The target is a putative lumazine-binding protein from Reichenbachiellaceae.

Target sequence: MKKLLLFILICTVPAISSAQSDEKETIMKVINQVFEAMRTRDSTLLKQCFTEAPNTFTAFINQEGESKLSIGDFSRFVNAVGQPKEQVWNEPIWNEKVEIDGNLASVWVDYAFYVDDQFSHCGVDAFHLIKRDDGWKIFHLVDTRRKTGCEVPDEFKP

Starting binder sequence: MALGPQSYTLEEILEILKKKGYDVSLEEVAEIMKPFVKELLGKEYEIGTPEFKKAVSIAVILASRDPDTTPEKVLEKLVEKAKQ

The predicted pose of the binder on its target:
């Protein structure tokens, strides 16, 4: 008696790939709106990207080589963006990494900051976002700062 | 991120310093800023030109990019040094 062995190859393709890709694009739209608000000096658009009282910090190495954490002032940042100054704030980002777990997202980007065509500094912007009824909002932001080793892509140089 | 620096005109620098109790004129502020701008940007600018006004605001932004200082602290140090 020959038993016919039927091998059923089950290819499982993750069903969530397209939905998660769309959610990452939605999150990155909020991140890119921060930099649009900075470039256009639109403090109303800037505030819409954030919760009401987000925590902001800068992690840096001082001149003595000491590791420091500076506490940011979000109200001062909002006010600075909204001032009718002639200087344009440009912050290109690249190497975006986005992670999502339910109503929490994490975004990690390389950045460089320019005032008009003048290089200021580069580093990482690290964001945490919460999904609310009115969309994704940034509640936590940490940047790093350095003046060298930036590897800014040529398309973003002035 | 641009979480620190603000740009300032010469007039805004003057107002900040007067509020801190320094007795300075706008001309004195410009004279204090000229060597600072040259040191930081590596170029000499003529007082009273649009190029000098732009250079002053950019120099203050760059000098205050370190998170452990502020534009106000940078400006106070410059005035104190000039009065020595």
């Amino acid at each position: 008696m020959k038993k016919l062995l039927l091998f059923i190859l089950i290819c499982t393709v993750p069903a969530i790939s397209s939905a998660q890709s769309d959610e990452k694009e939605t999150i990155m739209k909020v991140i890119n709106q921060v930099f649009e608000a900075m470039r256009t000096r639109d403090s109303t658009l800037l505030k819409q990207c954030f919760t009401e009282a987000p925590n902001t910090f800068t992690a840096f190495i001082n001149q003595e080589g000491e590791s420091k954490l500076s506490i940011g002032d979000f109200s001062r940042f909002v006010n600075a963006v909204g001032q009718p100054k002639e200087q344009v704030w440009n912050e290109p980002i690249w190497n975006e990494k986005v992670e999502i777990d339910g109503n929490l997202a994490s975004v990690w980007v390389d950045y460089a900051f320019y005032v008009d065509d003048q290089f200021s500094h580069c580093g990482v912007d690290a964001f945490h976002l919460i999904k609310r009824d009115d969309g994704w909002k940034i509640f936590h932001l940490v940047d790093t700062r350095r003046k060298t080793g930036c590897e800014v892509p040529d398309e973003f140089k002035p | 991120m641009a979480l620190g620096p603000q740009s300032y005109t010469l007039e805004e620098i003057l107002e900040i310093l007067k509020k801190k109790g320094y007795d300075v004129s706008l001309e004195e502020v410009a004279e204090i800023m000229k060597p600072f701008v040259k040191e930081l940007l590596g170029k000499e600018y003529e007082i009273g030109t649009p190029e000098f006004k732009k250079a002053v605001s950019i120099a203050v932004i760059l000098a205050s990019r370190d998170p452990d200082t502020t534009p106000e602290k940078v400006l106070e140090k410059l005035v104190e040094k000039a009065k020595q």

Every structure and binding outcome here comes from prediction, and nothing has been measured.

## Variant 1: L3I

Problem: L3, in the binder's N-terminal loop, rests against target F77 and L141. What does the mutation L3I do?

Solution: The variant ranks about the same, so the starting binder remains the working design. Isoleucine keeps both contacts and adds target T56. The two similarly sized hydrophobic side chains appear interchangeable here.

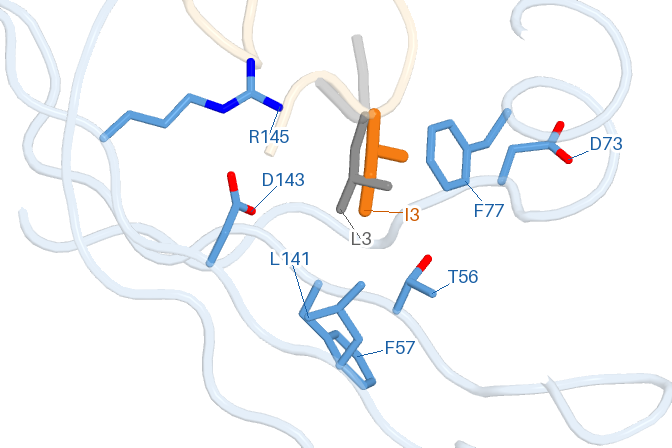
L3I, with the old side chain gray, the new one orange, and target residues including T56, F77 and L141 blue. These views use one predicted model apiece and draw its polar contacts as dashes; the text goes by what most predictions agree on, which may be fewer bonds.

## Variant 2: D66F

Problem: Binder D66, in the loop after helix 3, only grazes target Q63 and K147. How does D66F fare?

Solution: It is a better predicted binder and becomes the working design. The ring lies against target F60, R145, R146 and K147. An aromatic neighbor and long, partly aliphatic side chains probably offer it surface that aspartate left unused.

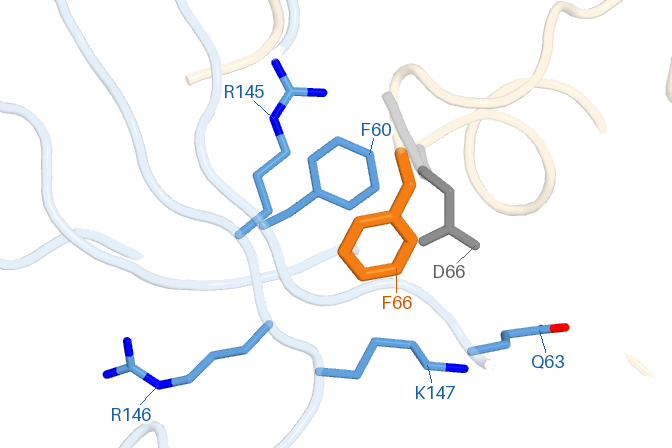
D66F beside target F60, R145, R146 and K147.

## Variant 3: F66L

Problem: Binder F66 now touches those four target residues. What happens with the smaller, still hydrophobic F66L?

Solution: The variant ranks far lower, and F66 stays. Leucine touches only target F60. Losing the basic stretch from R145 to K147 suggests that hydrophobicity alone is insufficient here.

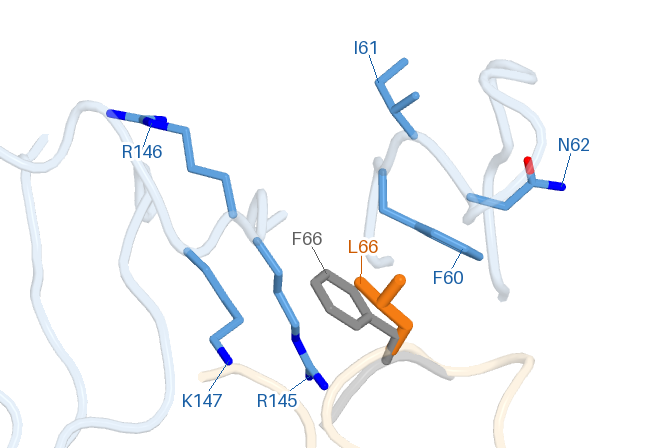
F66L with target F60 and R145 to K147.

## Variant 4: P5Q

Problem: P5, in the binder's N-terminal loop, makes glancing contact with target W89. What follows from P5Q?

Solution: This variant ranks higher and is carried forward. Glutamine meets target F113 and hydrogen-bonds to S120, although binder M1 loses some packing. The gain plausibly comes from a polar side chain reaching a partner that proline cannot bond with.

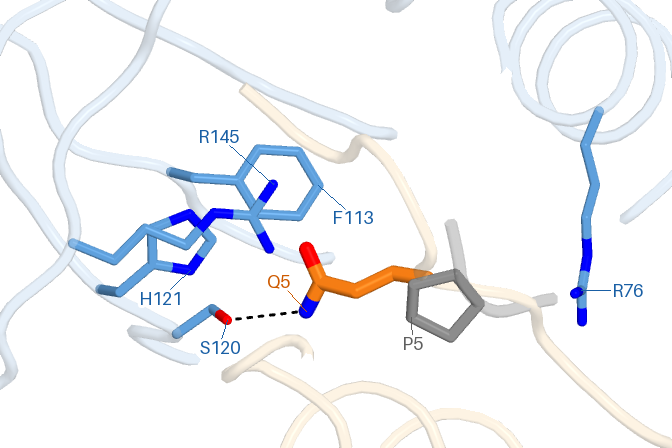
P5Q near target F113, S120 and H121.

## Variant 5: L62I

Problem: L62, on binder helix 3, leans on target S120. Does L62I make a difference?

Solution: The ranking is essentially unchanged, and L62 is kept. Isoleucine holds the S120 contact and also touches target Q118. This strand surface seems to accept either branching pattern.

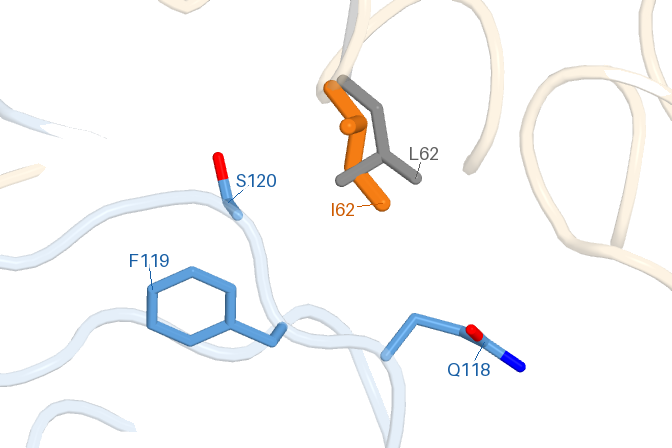
L62I alongside target Q118, F119 and S120.

## Variant 6: L3Q

Problem: Binder L3 now contacts target T56 and F77, while its backbone hydrogen-bonds to R145. How does the polar mutation L3Q compare?

Solution: It ranks about level with the working design, which keeps L3. Glutamine retains the F77 contact and backbone bond, and hydrogen-bonds to target T56, T58, D143 and the F57 backbone. These bonds may merely repay the cost of stripping water from an amide.

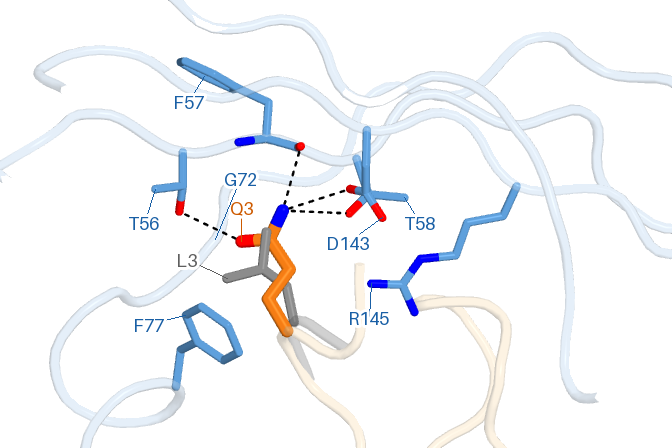
L3Q among target T56, F57, T58, F77 and D143.

## Variant 7: R65Q

Problem: Binder R65, just after helix 3, touches target S120 and K147. Its side chain hydrogen-bonds to the S120 backbone, and its own backbone to target R145. What does R65Q bring?

Solution: The result is a much poorer predicted binder, so R65 stays. Glutamine keeps the R145 bond and K147 contact but loses S120, probably giving up a useful anchor. Binder M1 also loses its backbone bond to target D125.

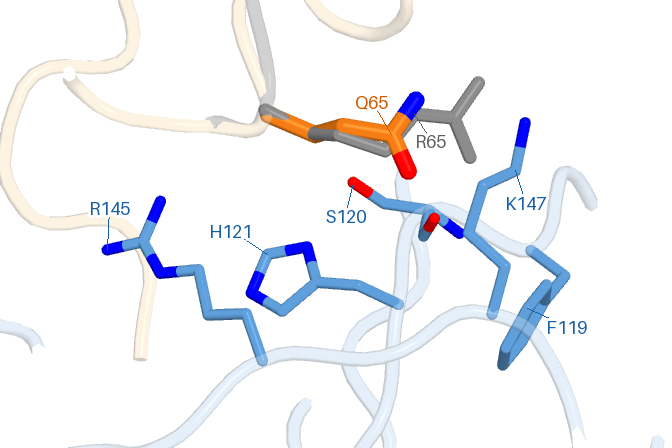
R65Q with target S120, R145 and K147.

## Variant 8: R65T

Problem: Binder R65 spans target S120 and K147. What about R65T, which is shorter and carries a hydroxyl?

Solution: The variant ranks about the same, and the working design is unchanged. Threonine loses S120 but touches target H121 and hydrogen-bonds to K147, as does the backbone of binder L62. These bonds may replace arginine's anchor. The bond from binder M1 to target D125 disappears again, so that loss alone is unlikely to explain R65Q.

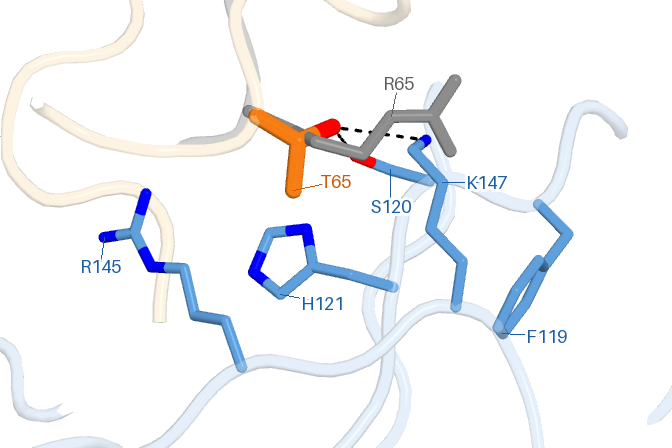
R65T with target S120, H121 and K147.

## Variant 9: R65L

Problem: Binder R65 both packs against and hydrogen-bonds to target S120. How does the nonpolar R65L perform?

Solution: It ranks far lower and is set aside. Leucine touches target H121 and K147, as threonine does, but its side chain cannot hydrogen-bond. That may be the difference, together with binder Q5 losing its bond to target S120.

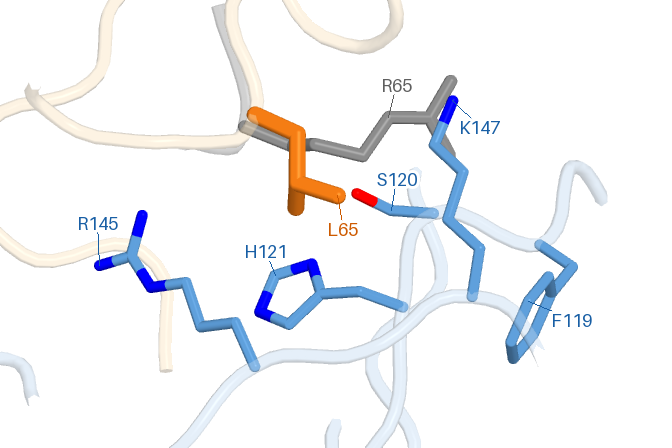
R65L near target S120, H121 and K147.

## Variant 10: R65F

Problem: Binder R65 lays a flexible chain against target S120 and K147. What comes of the aromatic mutation R65F?

Solution: This is a much poorer predicted binder, and arginine remains. The ring contacts target F113, S120, H121 and R145, but neither position 65 nor binder Q5 now hydrogen-bonds to S120. Broader packing apparently cannot replace polar anchoring here.

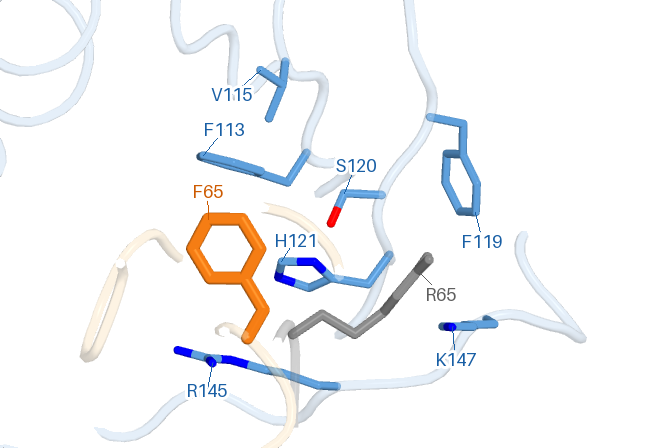
R65F among target F113, S120, H121 and R145.

## Variant 11: L62Y

Problem: Binder L62 sits against target S120. What is the effect of the bulkier L62Y?

Solution: The variant ranks far lower, leaving L62 in place. Tyrosine still touches only S120, while binder M1, Q5 and K54 lose polar links to target D125, S120 and D116, respectively. Since isoleucine is tolerated, the larger ring may be shifting the binder out of position.

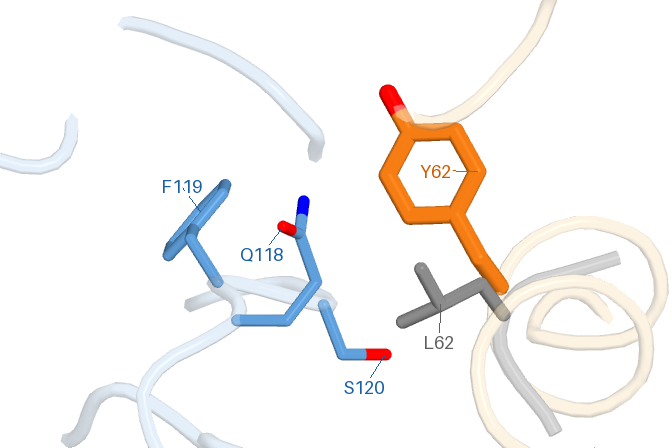
L62Y beside target Q118, F119 and S120.

## Variant 12: I61V

Problem: I61, on binder helix 3, contacts target V115. What happens when I61V removes one carbon?

Solution: The variant is a better predicted binder and becomes the working design. Valine keeps V115 and adds target W89, while binder S57 gains a hydrogen bond to target Q87. The smaller side chain may let the helix settle closer.

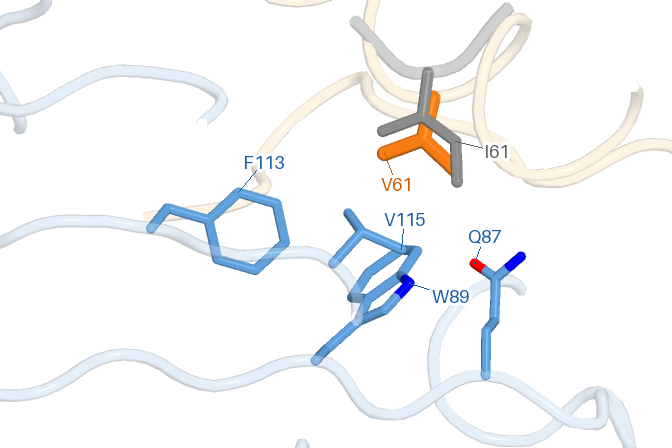
I61V with target Q87, W89 and V115.

## Variant 13: F66I/T69V

Problem: Binder F66 contacts target F60 and R145 to K147, while T69, in the same binder loop, has no consistent partner. How does F66I/T69V fare?

Solution: The pair ranks higher, and both mutations are kept. Unlike leucine earlier, isoleucine retains target R145 and K147 as well as F60, though it loses R146. V69 makes no lasting target contact. The contacts do not explain the gain, and neither mutation can be credited alone.

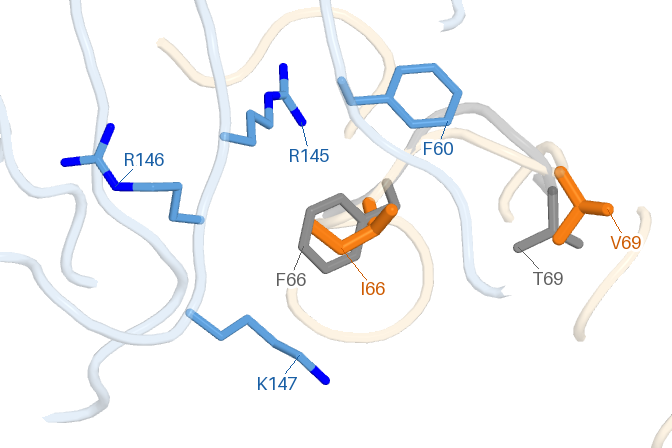
The F66I/T69V variant near target F60, R145, R146 and K147.

## Variant 14: M1Y

Problem: Binder M1 nestles among target F35, M38, F77, D125, F127, L141 and D143, with several backbone hydrogen bonds. What does M1Y do?

Solution: It is a poorer predicted binder, so methionine stays. Tyrosine retains target F77, L141 and D143 and still makes backbone bonds, but loses F35, M38 and F127. A rigid ring probably cannot follow the flexible methionine into this largely hydrophobic pocket.

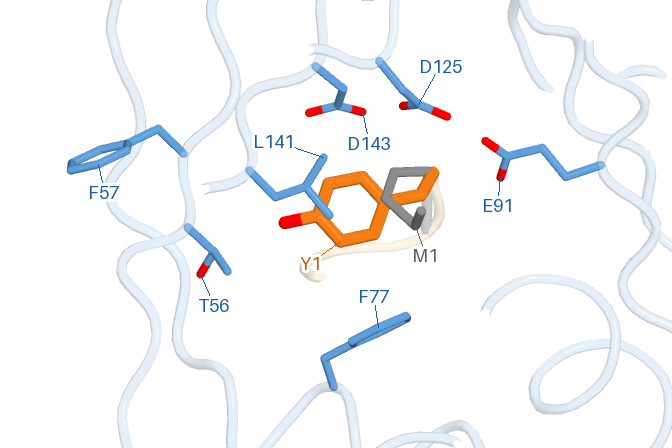
M1Y with target F77, D125, L141 and D143.

## Variant 15: L3R/R65K

Problem: Binder L3 touches target T56, F77 and L141, and binder R65 hydrogen-bonds to the backbones of target F119 and S120. How does L3R/R65K compare?

Solution: The variant ranks far lower, and neither mutation is kept. R3 hydrogen-bonds to target T58 but loses leucine's packing partners and places a positive charge near target R145. K65 keeps the S120 bond and loses the F119 one. Either mutation, or both, could be responsible.

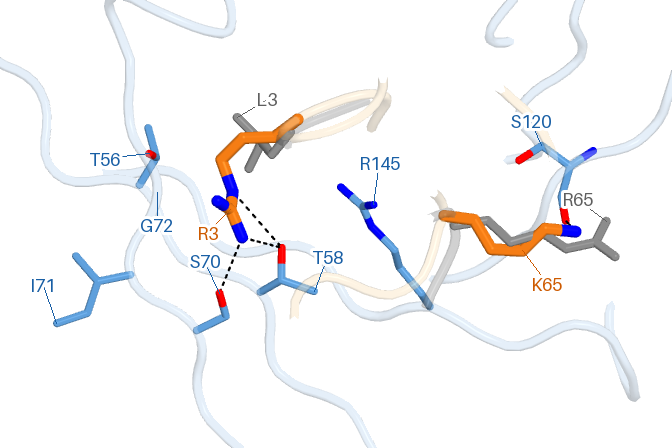
The L3R/R65K variant near target T56, T58, S120 and R145.

## The overall best design

The best design is variant 13, which carries P5Q/I61V/D66I/T69V. It ranks far higher than the start, and its interface is confidently predicted.

Final binder sequence: MALGQQSYTLEEILEILKKKGYDVSLEEVAEIMKPFVKELLGKEYEIGTPEFKKAVSIAVVLASRIPDVTPEKVLEKLVEKAKQ

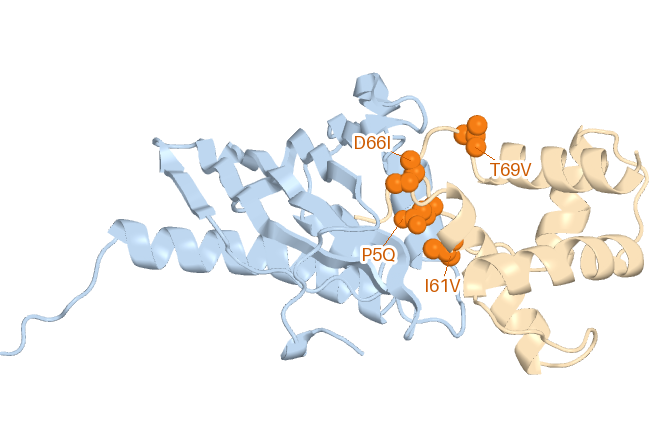
The final complex, with the target pale blue, the binder pale orange, and side chains that differ from the start as orange spheres.

## What this target wants

The predictions favor a binder whose N-terminus fills the pocket around target F35, M38 and F127, with methionine preferred to tyrosine at position 1. Binder position 3 accepts leucine, isoleucine or glutamine beside target F77, and position 5 favors glutamine within reach of target S120.

On binder helix 3, they favor compact aliphatic side chains: valine at 61 against target W89 and V115, and leucine or isoleucine at 62. Salt bridges from binder E12, K54 and E72 to target K85, D116 and R76 also feature in the final model, though these positions are untested.

In the loop after helix 3, binder position 65 does best with a side chain that actually forms a hydrogen bond, as arginine and threonine do. Position 66 favors a hydrophobic residue that reaches target F60, R145 and K147: phenylalanine, or isoleucine as tested alongside V69.

The predictions argue against tyrosine at binder positions 1 and 62, glutamine, leucine or phenylalanine at 65, leucine at 66, and the combination L3R/R65K.